Mutations in a nanobody modelled against ribosomal protein bS20

A methionine on a helix of the target lay among three aromatic side chains of the starting nanobody, one tyrosine and two tryptophans. The target was the small ribosomal subunit protein bS20 from Nitrospirota, and the site was largely helical, with hydrophobic residues interspersed among lysines and asparagines. All structures and effects on binding described here came from computational prediction, not from laboratory measurement.

Target sequence: MVTKRTTVKKRSRSVLKRIRQNEKRRLRNQAWRTRIKTVVKKVEELIVKNDKESVKTALNEAIKVINRAASKGIIHKNAASRKISKLMRKLATVN

Starting nanobody sequence: EVQLVESGGGLVQAGGSLRLSCVASGIKSLSDLMAWYRQPPGNERDWVATIFGDITFYADSVKGRFTVSRDNAKNTLYLQMNSLEPEDTATYYCWDLKYFIWGQGTLVTVSS

Computed backbone of the complex, before any changes:
Amino acid sequence: MVTKRTTVKKRSRSVLKRIRQNEKRRLRNQAWRTRIKTVVKKVEELIVKNDKESVKTALNEAIKVINRAASKGIIHKNAASRKISKLMRKLATVN
Amino acid sequence: EVQLVESGGGLVQAGGSLRLSCVASGIKSLSDLMAWYRQPPGNERDWVATIFGDITFYADSVKGRFTVSRDNAKNTLYLQMNSLEPEDTATYYCWDLKYFIWGQGTLVTVSS
């Protein structure tokens, strides 16, 4: 219990630490989400073009990126499964 | 000539179990990325599970009940299906990324 004065420095330091930690986490998470979005979009575009050879490489990369994001705690394993589900369902439409 | 041949389907009561096999021939080893799909009668083909190296992913509808695995020495991909429900009735297909091929399918019928 603080019995003297509560300084702006004490409250400002706690607020600044929380802001700094939140921003660092936000930027890291956004970078991973952008990477995920990029690799997923690439696969989807190639599926639409029916470019099977390019899909092979793009899908492999997308699954690696999604799995790494899940292992780092950027996304939950269930979210990773749902992203894989979306890609694999779209892949089923390629003849 | 690369071929995938599924087997192990059949008629089973709800709550039962089946193990599907997918044998790859004409190749030296299984591809790193393989998957199981299923096509219910009168519906579109739907994704079931993916294996990528040692990593597995499952559709929400089968998570906890189905297990995908492989035996590289036998060039065989497996799908262990437990606690089967009538909604699991479908023709099940094995898929290989490297060769972009499907098997012929094996019919699983789950009666209530």

Residues were numbered sequentially along each chain, without an antibody numbering scheme. The methionine was target Met88, and its nanobody neighbours were Tyr37, Trp47 and Trp95. CDR2 faced the target around Ile63, Asn67 and Ile84, while CDR3 reached Lys56, Leu59 and Leu91. Each design carried one new nanobody mutation and was compared with the incumbent, the best design up to that point.

In design 1, the p.Ile55Tyr variant showed essentially unchanged predicted binding. Ile55, in CDR2, had rested against target Asn67, whereas the tyrosine only grazed it. Weakening this contact between a hydrophobic side chain and a polar amide cost nothing evident, suggesting that it had contributed little. The starting nanobody remained the incumbent.

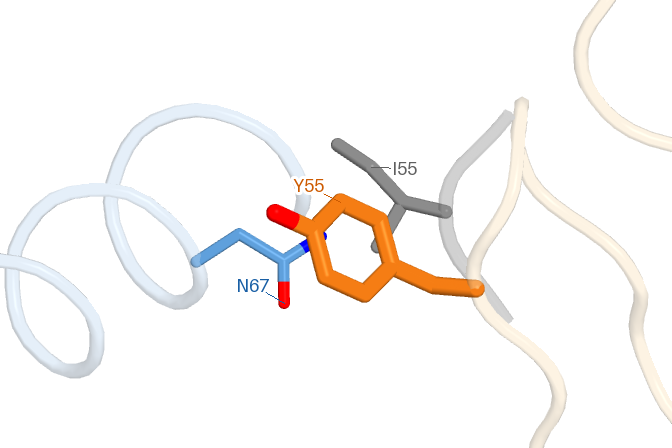
The p.Ile55Tyr mutation beside target Asn67, with the old side chain in gray, the new one in orange and the target residue in blue. The close-ups each come from a single predicted structure, whose polar contacts are dashed; some don't hold up in repeat predictions, and the text doesn't count them.

Design 2, p.Phe57Leu, was predicted to bind worse and was dropped. Phe57, also in CDR2, had lain across target Asn67, Ser81 and Ile84. Leucine kept the last two but lost Asn67, and the salt bridge from framework Asp46 to target Arg89 also disappeared. A branched aliphatic side chain probably covered this broad patch less well than a flat ring.

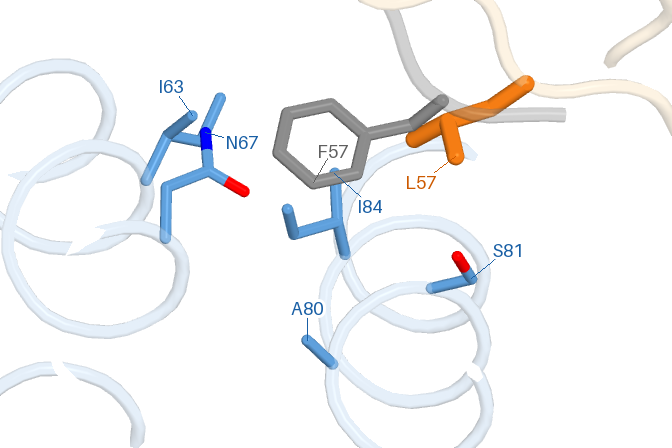
The p.Phe57Leu mutation with target Ile63, Asn67, Ala80, Ser81 and Ile84.

Introducing p.Leu97Tyr in design 3 lowered predicted binding. Leu97, in CDR3, had packed against target Lys56 and Leu59, but tyrosine made only glancing contact with Lys56. Nanobody Trp95 also lost its contact with target Leu91. The rigid ring may have been too bulky to settle against the helix without disturbing the loop.

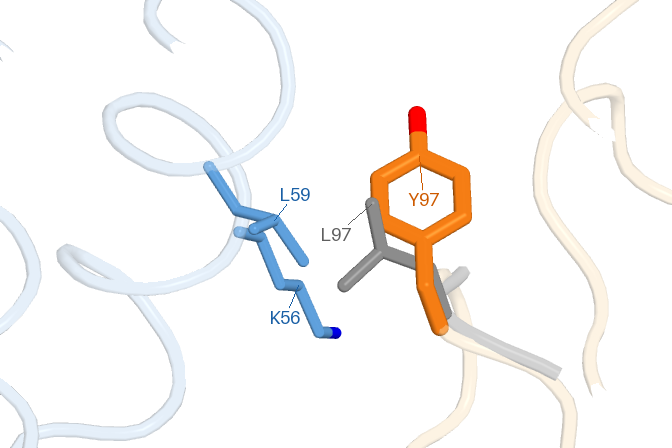
The p.Leu97Tyr mutation with target Lys56 and Leu59.

In design 4, the p.Phe100Leu variant showed reduced binding in the model. This CDR3 phenylalanine had touched target Lys52, Val55, Lys56, Leu91 and Val94, a surface formed by hydrophobic residues and lysines, whose long carbon chains can also support a ring. Leucine reached only Lys52. It was hydrophobic but apparently too small to span the patch.

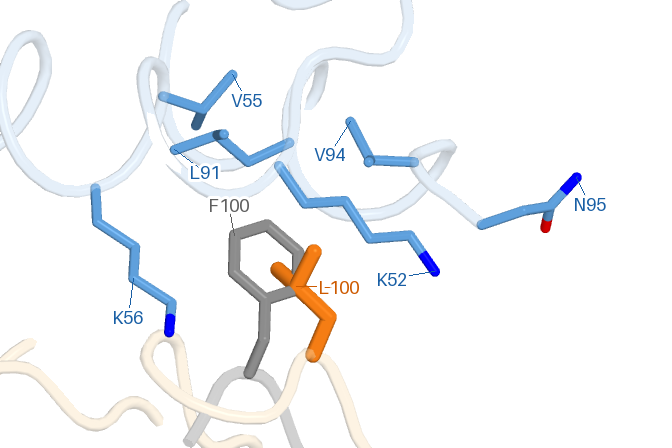
The p.Phe100Leu mutation with target Lys52, Val55, Lys56, Leu91, Val94 and Asn95.

Design 5, p.Ile55Ser, was predicted to bind better and became the incumbent. Where isoleucine had simply leaned on target Asn67, the serine formed a hydrogen bond with it. Nearby, nanobody Thr56 gained a backbone hydrogen bond to target Lys77, and Phe57 packed against the same lysine. A polar side chain plausibly suited the neighbouring amide better, although the gain could not be assigned to any one contact.

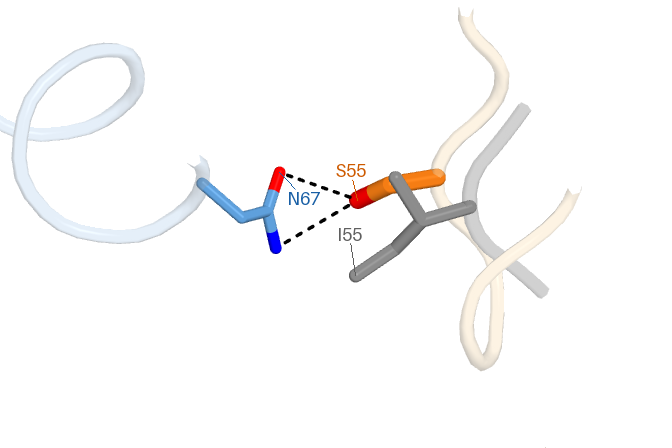
The p.Ile55Ser mutation beside target Asn67.

Introducing p.Lys28Glu on the Ser55 background, in design 6, left predicted binding intact. Neither the lysine nor the glutamate at this CDR1 position made a steady contact with the target. Although bS20 is rich in basic residues, reversing a charge away from the interface brought no evident benefit, and the mutation was not retained.

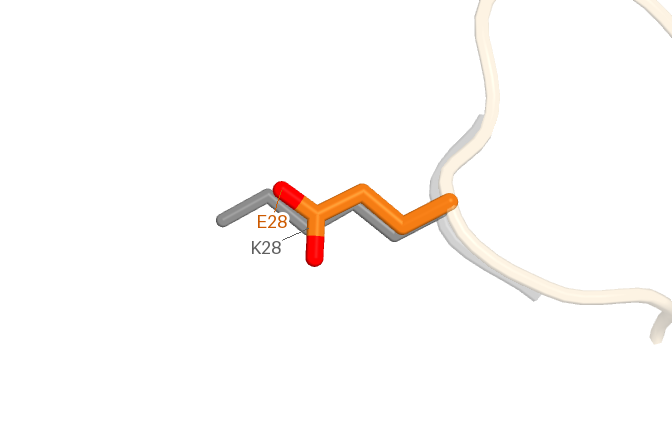
The p.Lys28Glu mutation, with no target residue close enough to be drawn.

In design 7, the p.Phe52Arg variant showed weaker predicted binding. In the incumbent, this CDR2 phenylalanine packed against target Ile63 and Lys64. Arginine kept both contacts and added a hydrogen bond to target Asn60, while nanobody Phe57 gained contact with Ile63. However, Thr56 and Phe57 let go of target Lys77, and Leu97 of target Asn60. A flexible, positively charged side chain was probably a poor substitute for a ring beside an isoleucine and a lysine.

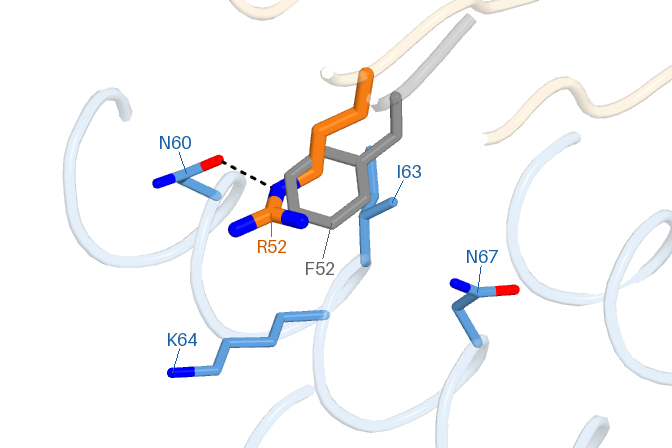
The p.Phe52Arg mutation with target Asn60, Ile63, Lys64 and Asn67.

Design 8, p.Ser55Lys, brought neither gain nor loss in predicted binding, and Ser55 stayed. The lysine scarcely reached target Asn67, so the hydrogen bond was lost. Nanobody Thr56 also lost its bond to target Lys77, and packing by Phe57 on Asn67 and by Tyr37 on Met88 lapsed. In exchange, nanobody Trp47 contacted target Arg89 and Thr50 contacted Met88. The serine hydrogen bond was therefore dispensable, and the advantage over isoleucine may have owed more to having a hydrophilic residue here.

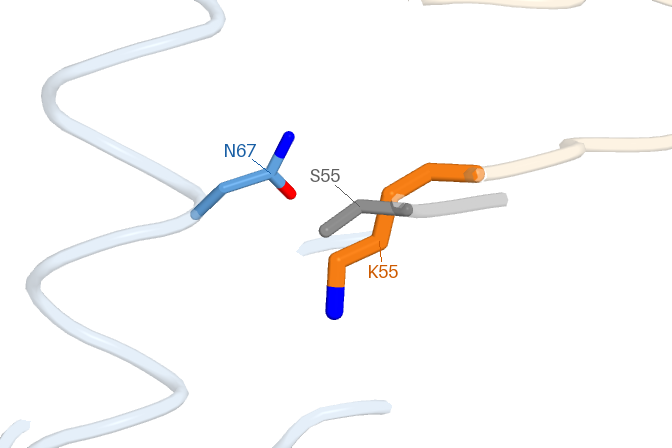
The p.Ser55Lys mutation beside target Asn67.

Introducing p.Phe57Tyr in design 9 left modelled binding about the same, and the incumbent stood. Phenylalanine had packed against target Asn67, Lys77, Ser81 and Ile84. Tyrosine hydrogen-bonded to Asn67, kept the other contacts and added Ala80. Together with the leucine result, this suggested that the ring did the useful work and that the hydroxyl was merely tolerated.

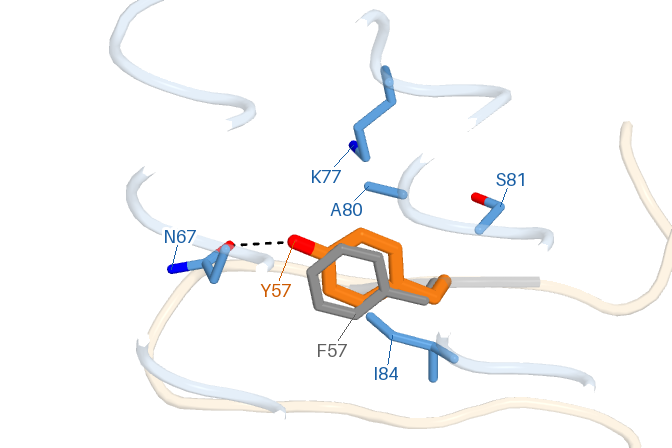
The p.Phe57Tyr mutation with target Asn67, Lys77, Ala80, Ser81 and Ile84.

In design 10, the p.Trp95Ala variant showed little change in predicted binding and was not carried forward. The CDR3 tryptophan had packed against target Met88 and Leu91, whereas alanine made no steady contact. Nanobody Leu33, Trp47 and Thr50 gained contacts with target Leu59, Arg89 and Met88, respectively, while the Asp46 salt bridge, the Thr56 backbone bond and the contact of Phe57 with Asn67 were lost. The new packing may have compensated, but the contacts did not fully explain why so large a side chain could be removed.

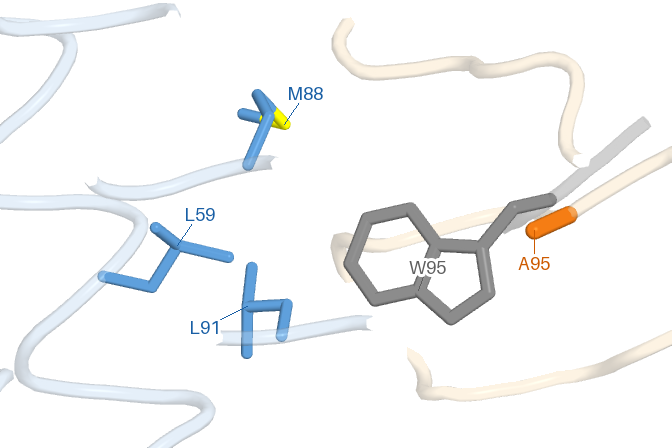
The p.Trp95Ala mutation with target Leu59, Met88 and Leu91.

Design 11, p.Leu97Tyr on the Ser55 background, was predicted to bind worse and was set aside. Here leucine had touched target Lys56, Leu59 and Asn60, and tyrosine retained Lys56 and Asn60 only. Nanobody Leu33 picked up Leu59 and Trp47 picked up Arg89, but Phe57 lost target Lys77. A poorer result on both backgrounds supported the inference that this position had little room for a ring.

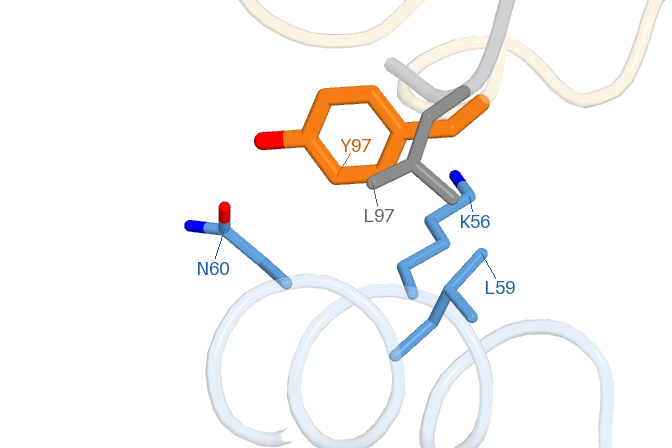
The p.Leu97Tyr mutation with target Lys56, Leu59 and Asn60.

Introducing p.Phe52Thr in design 12 lowered predicted binding. In place of the ring's packing against target Ile63 and Lys64, threonine just brushed Ile63. Nanobody Thr56 and Phe57 also lost their contacts with target Lys77. The short side chain presumably left the nonpolar surface uncovered and gave the rest of CDR2 less support.

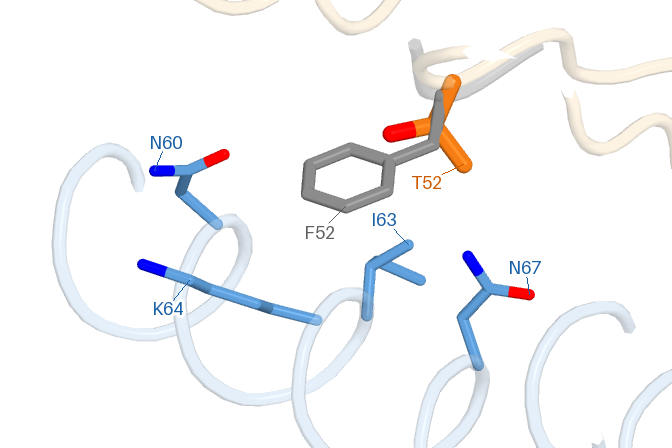
The p.Phe52Thr mutation with target Asn60, Ile63, Lys64 and Asn67.

In design 13, the p.Phe52Ser variant showed reduced predicted binding. Serine likewise lost target Lys64 and hardly met Ile63, and nanobody Phe57 again separated from Lys77. With one long charged residue and two small polar ones all faring worse, position 52 appeared to need both size and hydrophobicity.

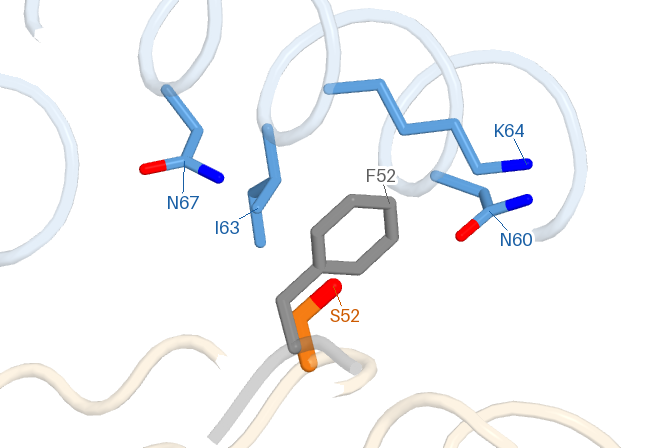
The p.Phe52Ser mutation with target Asn60, Ile63, Lys64 and Asn67.

Design 14, p.Leu97Pro, bound worse in the model and was dropped. Proline kept the leucine's contact with target Leu59 but lost Lys56 and Asn60. Nanobody Leu33 and Trp95 also gained contact with Leu59, whereas Phe100 lost target Leu91 and Thr56 lost its bond to Lys77. Proline restricts the backbone and lacks an amide hydrogen, so it may have distorted CDR3.

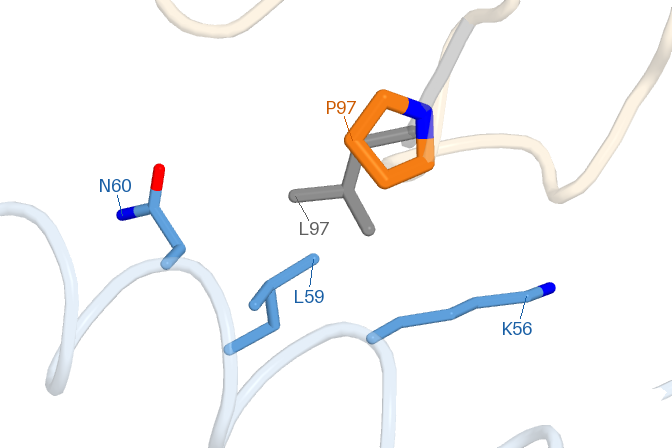
The p.Leu97Pro mutation with target Lys56, Leu59 and Asn60.

Introducing p.Phe57Thr in design 15 weakened predicted binding. Threonine touched only target Ser81, giving up Asn67, Lys77 and Ile84. The hydrogen bonds from neighbouring Ser55 and Thr56 to the target were lost as well, although nanobody Trp47 gained contact with Arg89. As with leucine, removing the ring seemed to loosen the hold of CDR2.

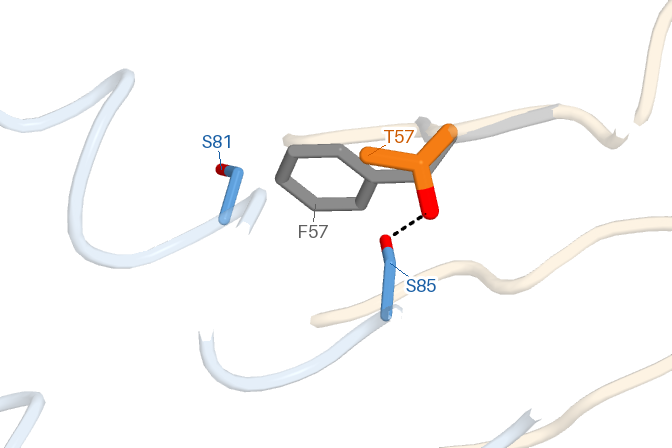
The p.Phe57Thr mutation with target Ser81 and Ser85, with the old binder superimposed on the new pose.

In design 16, the p.Phe100Val variant showed poorer predicted binding. The incumbent's phenylalanine lay against target Lys52, Lys56, Leu91 and Val94, while valine made only marginal contact with Lys56. This agreed with the leucine result and suggested that smaller aliphatic residues lacked the necessary reach.

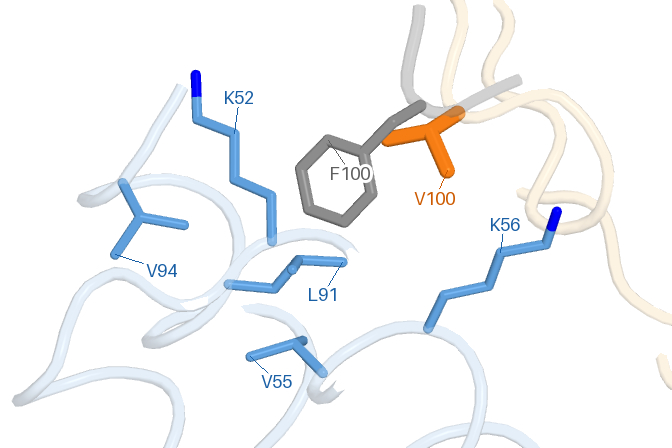
The p.Phe100Val mutation with target Lys52, Val55, Lys56, Leu91 and Val94.

Design 17, p.Leu97Asn, was predicted to bind better and became the incumbent. Asparagine gave up the leucine's contacts with target Leu59 and Asn60, but stayed against Lys56 and formed a hydrogen bond to its backbone. Nanobody Leu33 now covered Leu59, Trp47 contacted Arg89 and Thr50 contacted Met88. The Asp46 salt bridge, the Thr56 backbone bond and the contact of Phe57 with Asn67 were lost. Because the same surrounding changes had occurred in design 10 without benefit, the compact amide and its hydrogen bond, which neither tyrosine nor proline had made, were a plausible source of the gain.

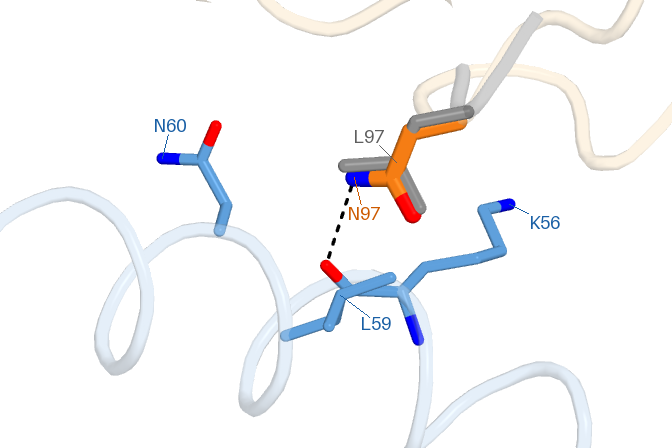
The p.Leu97Asn mutation with target Lys56, Leu59 and Asn60.

The best design overall was p.Ile55Ser + p.Leu97Asn. Its predicted binding was far better than that of the starting nanobody, and its interface was modelled with confidence.

Final nanobody sequence: EVQLVESGGGLVQAGGSLRLSCVASGIKSLSDLMAWYRQPPGNERDWVATIFGDSTFYADSVKGRFTVSRDNAKNTLYLQMNSLEPEDTATYYCWDNKYFIWGQGTLVTVSS

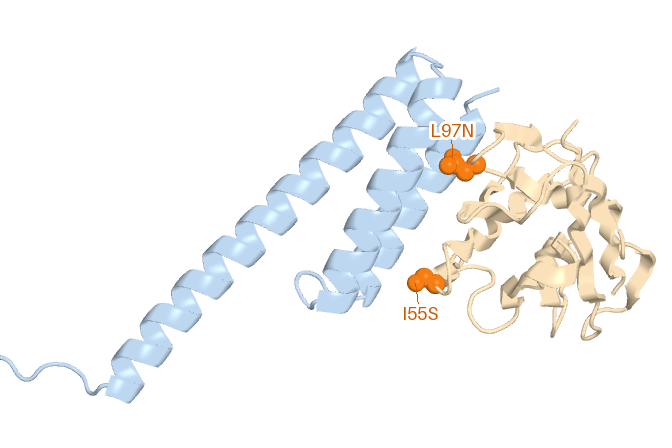
The whole final complex, with the target in pale blue, the nanobody in pale orange and the side chains that differ from the start as orange spheres.

In this complex, nanobody Tyr37, Trp47, Thr50 and Trp95 surrounded target Met88. Tyr37 also hydrogen-bonded to the Met88 backbone, Lys98 made a backbone hydrogen bond to target Lys56, and Leu33 covered target Leu59 and Ile63. Of these nanobody residues only Trp95 was mutated, and it tolerated alanine, so the requirements of the others remained untested.

Taken together, the predictions favored aromatic rings at three nanobody positions: phenylalanine at 52 against target Ile63 and Lys64, phenylalanine or tyrosine at 57 against Ser81 and Ile84, and phenylalanine at 100 against Lys52, Lys56, Leu91 and Val94. They favored hydrophilic residues at two others: serine or, about equally, lysine at 55 beside target Asn67, and asparagine at 97 against the Lys56 backbone. They disfavored smaller side chains in place of any of the three rings, arginine at 52, and tyrosine or proline at 97. Charge reversal at position 28 offered no predicted advantage, and an added hydrogen bond did not make up for a lost ring at position 52.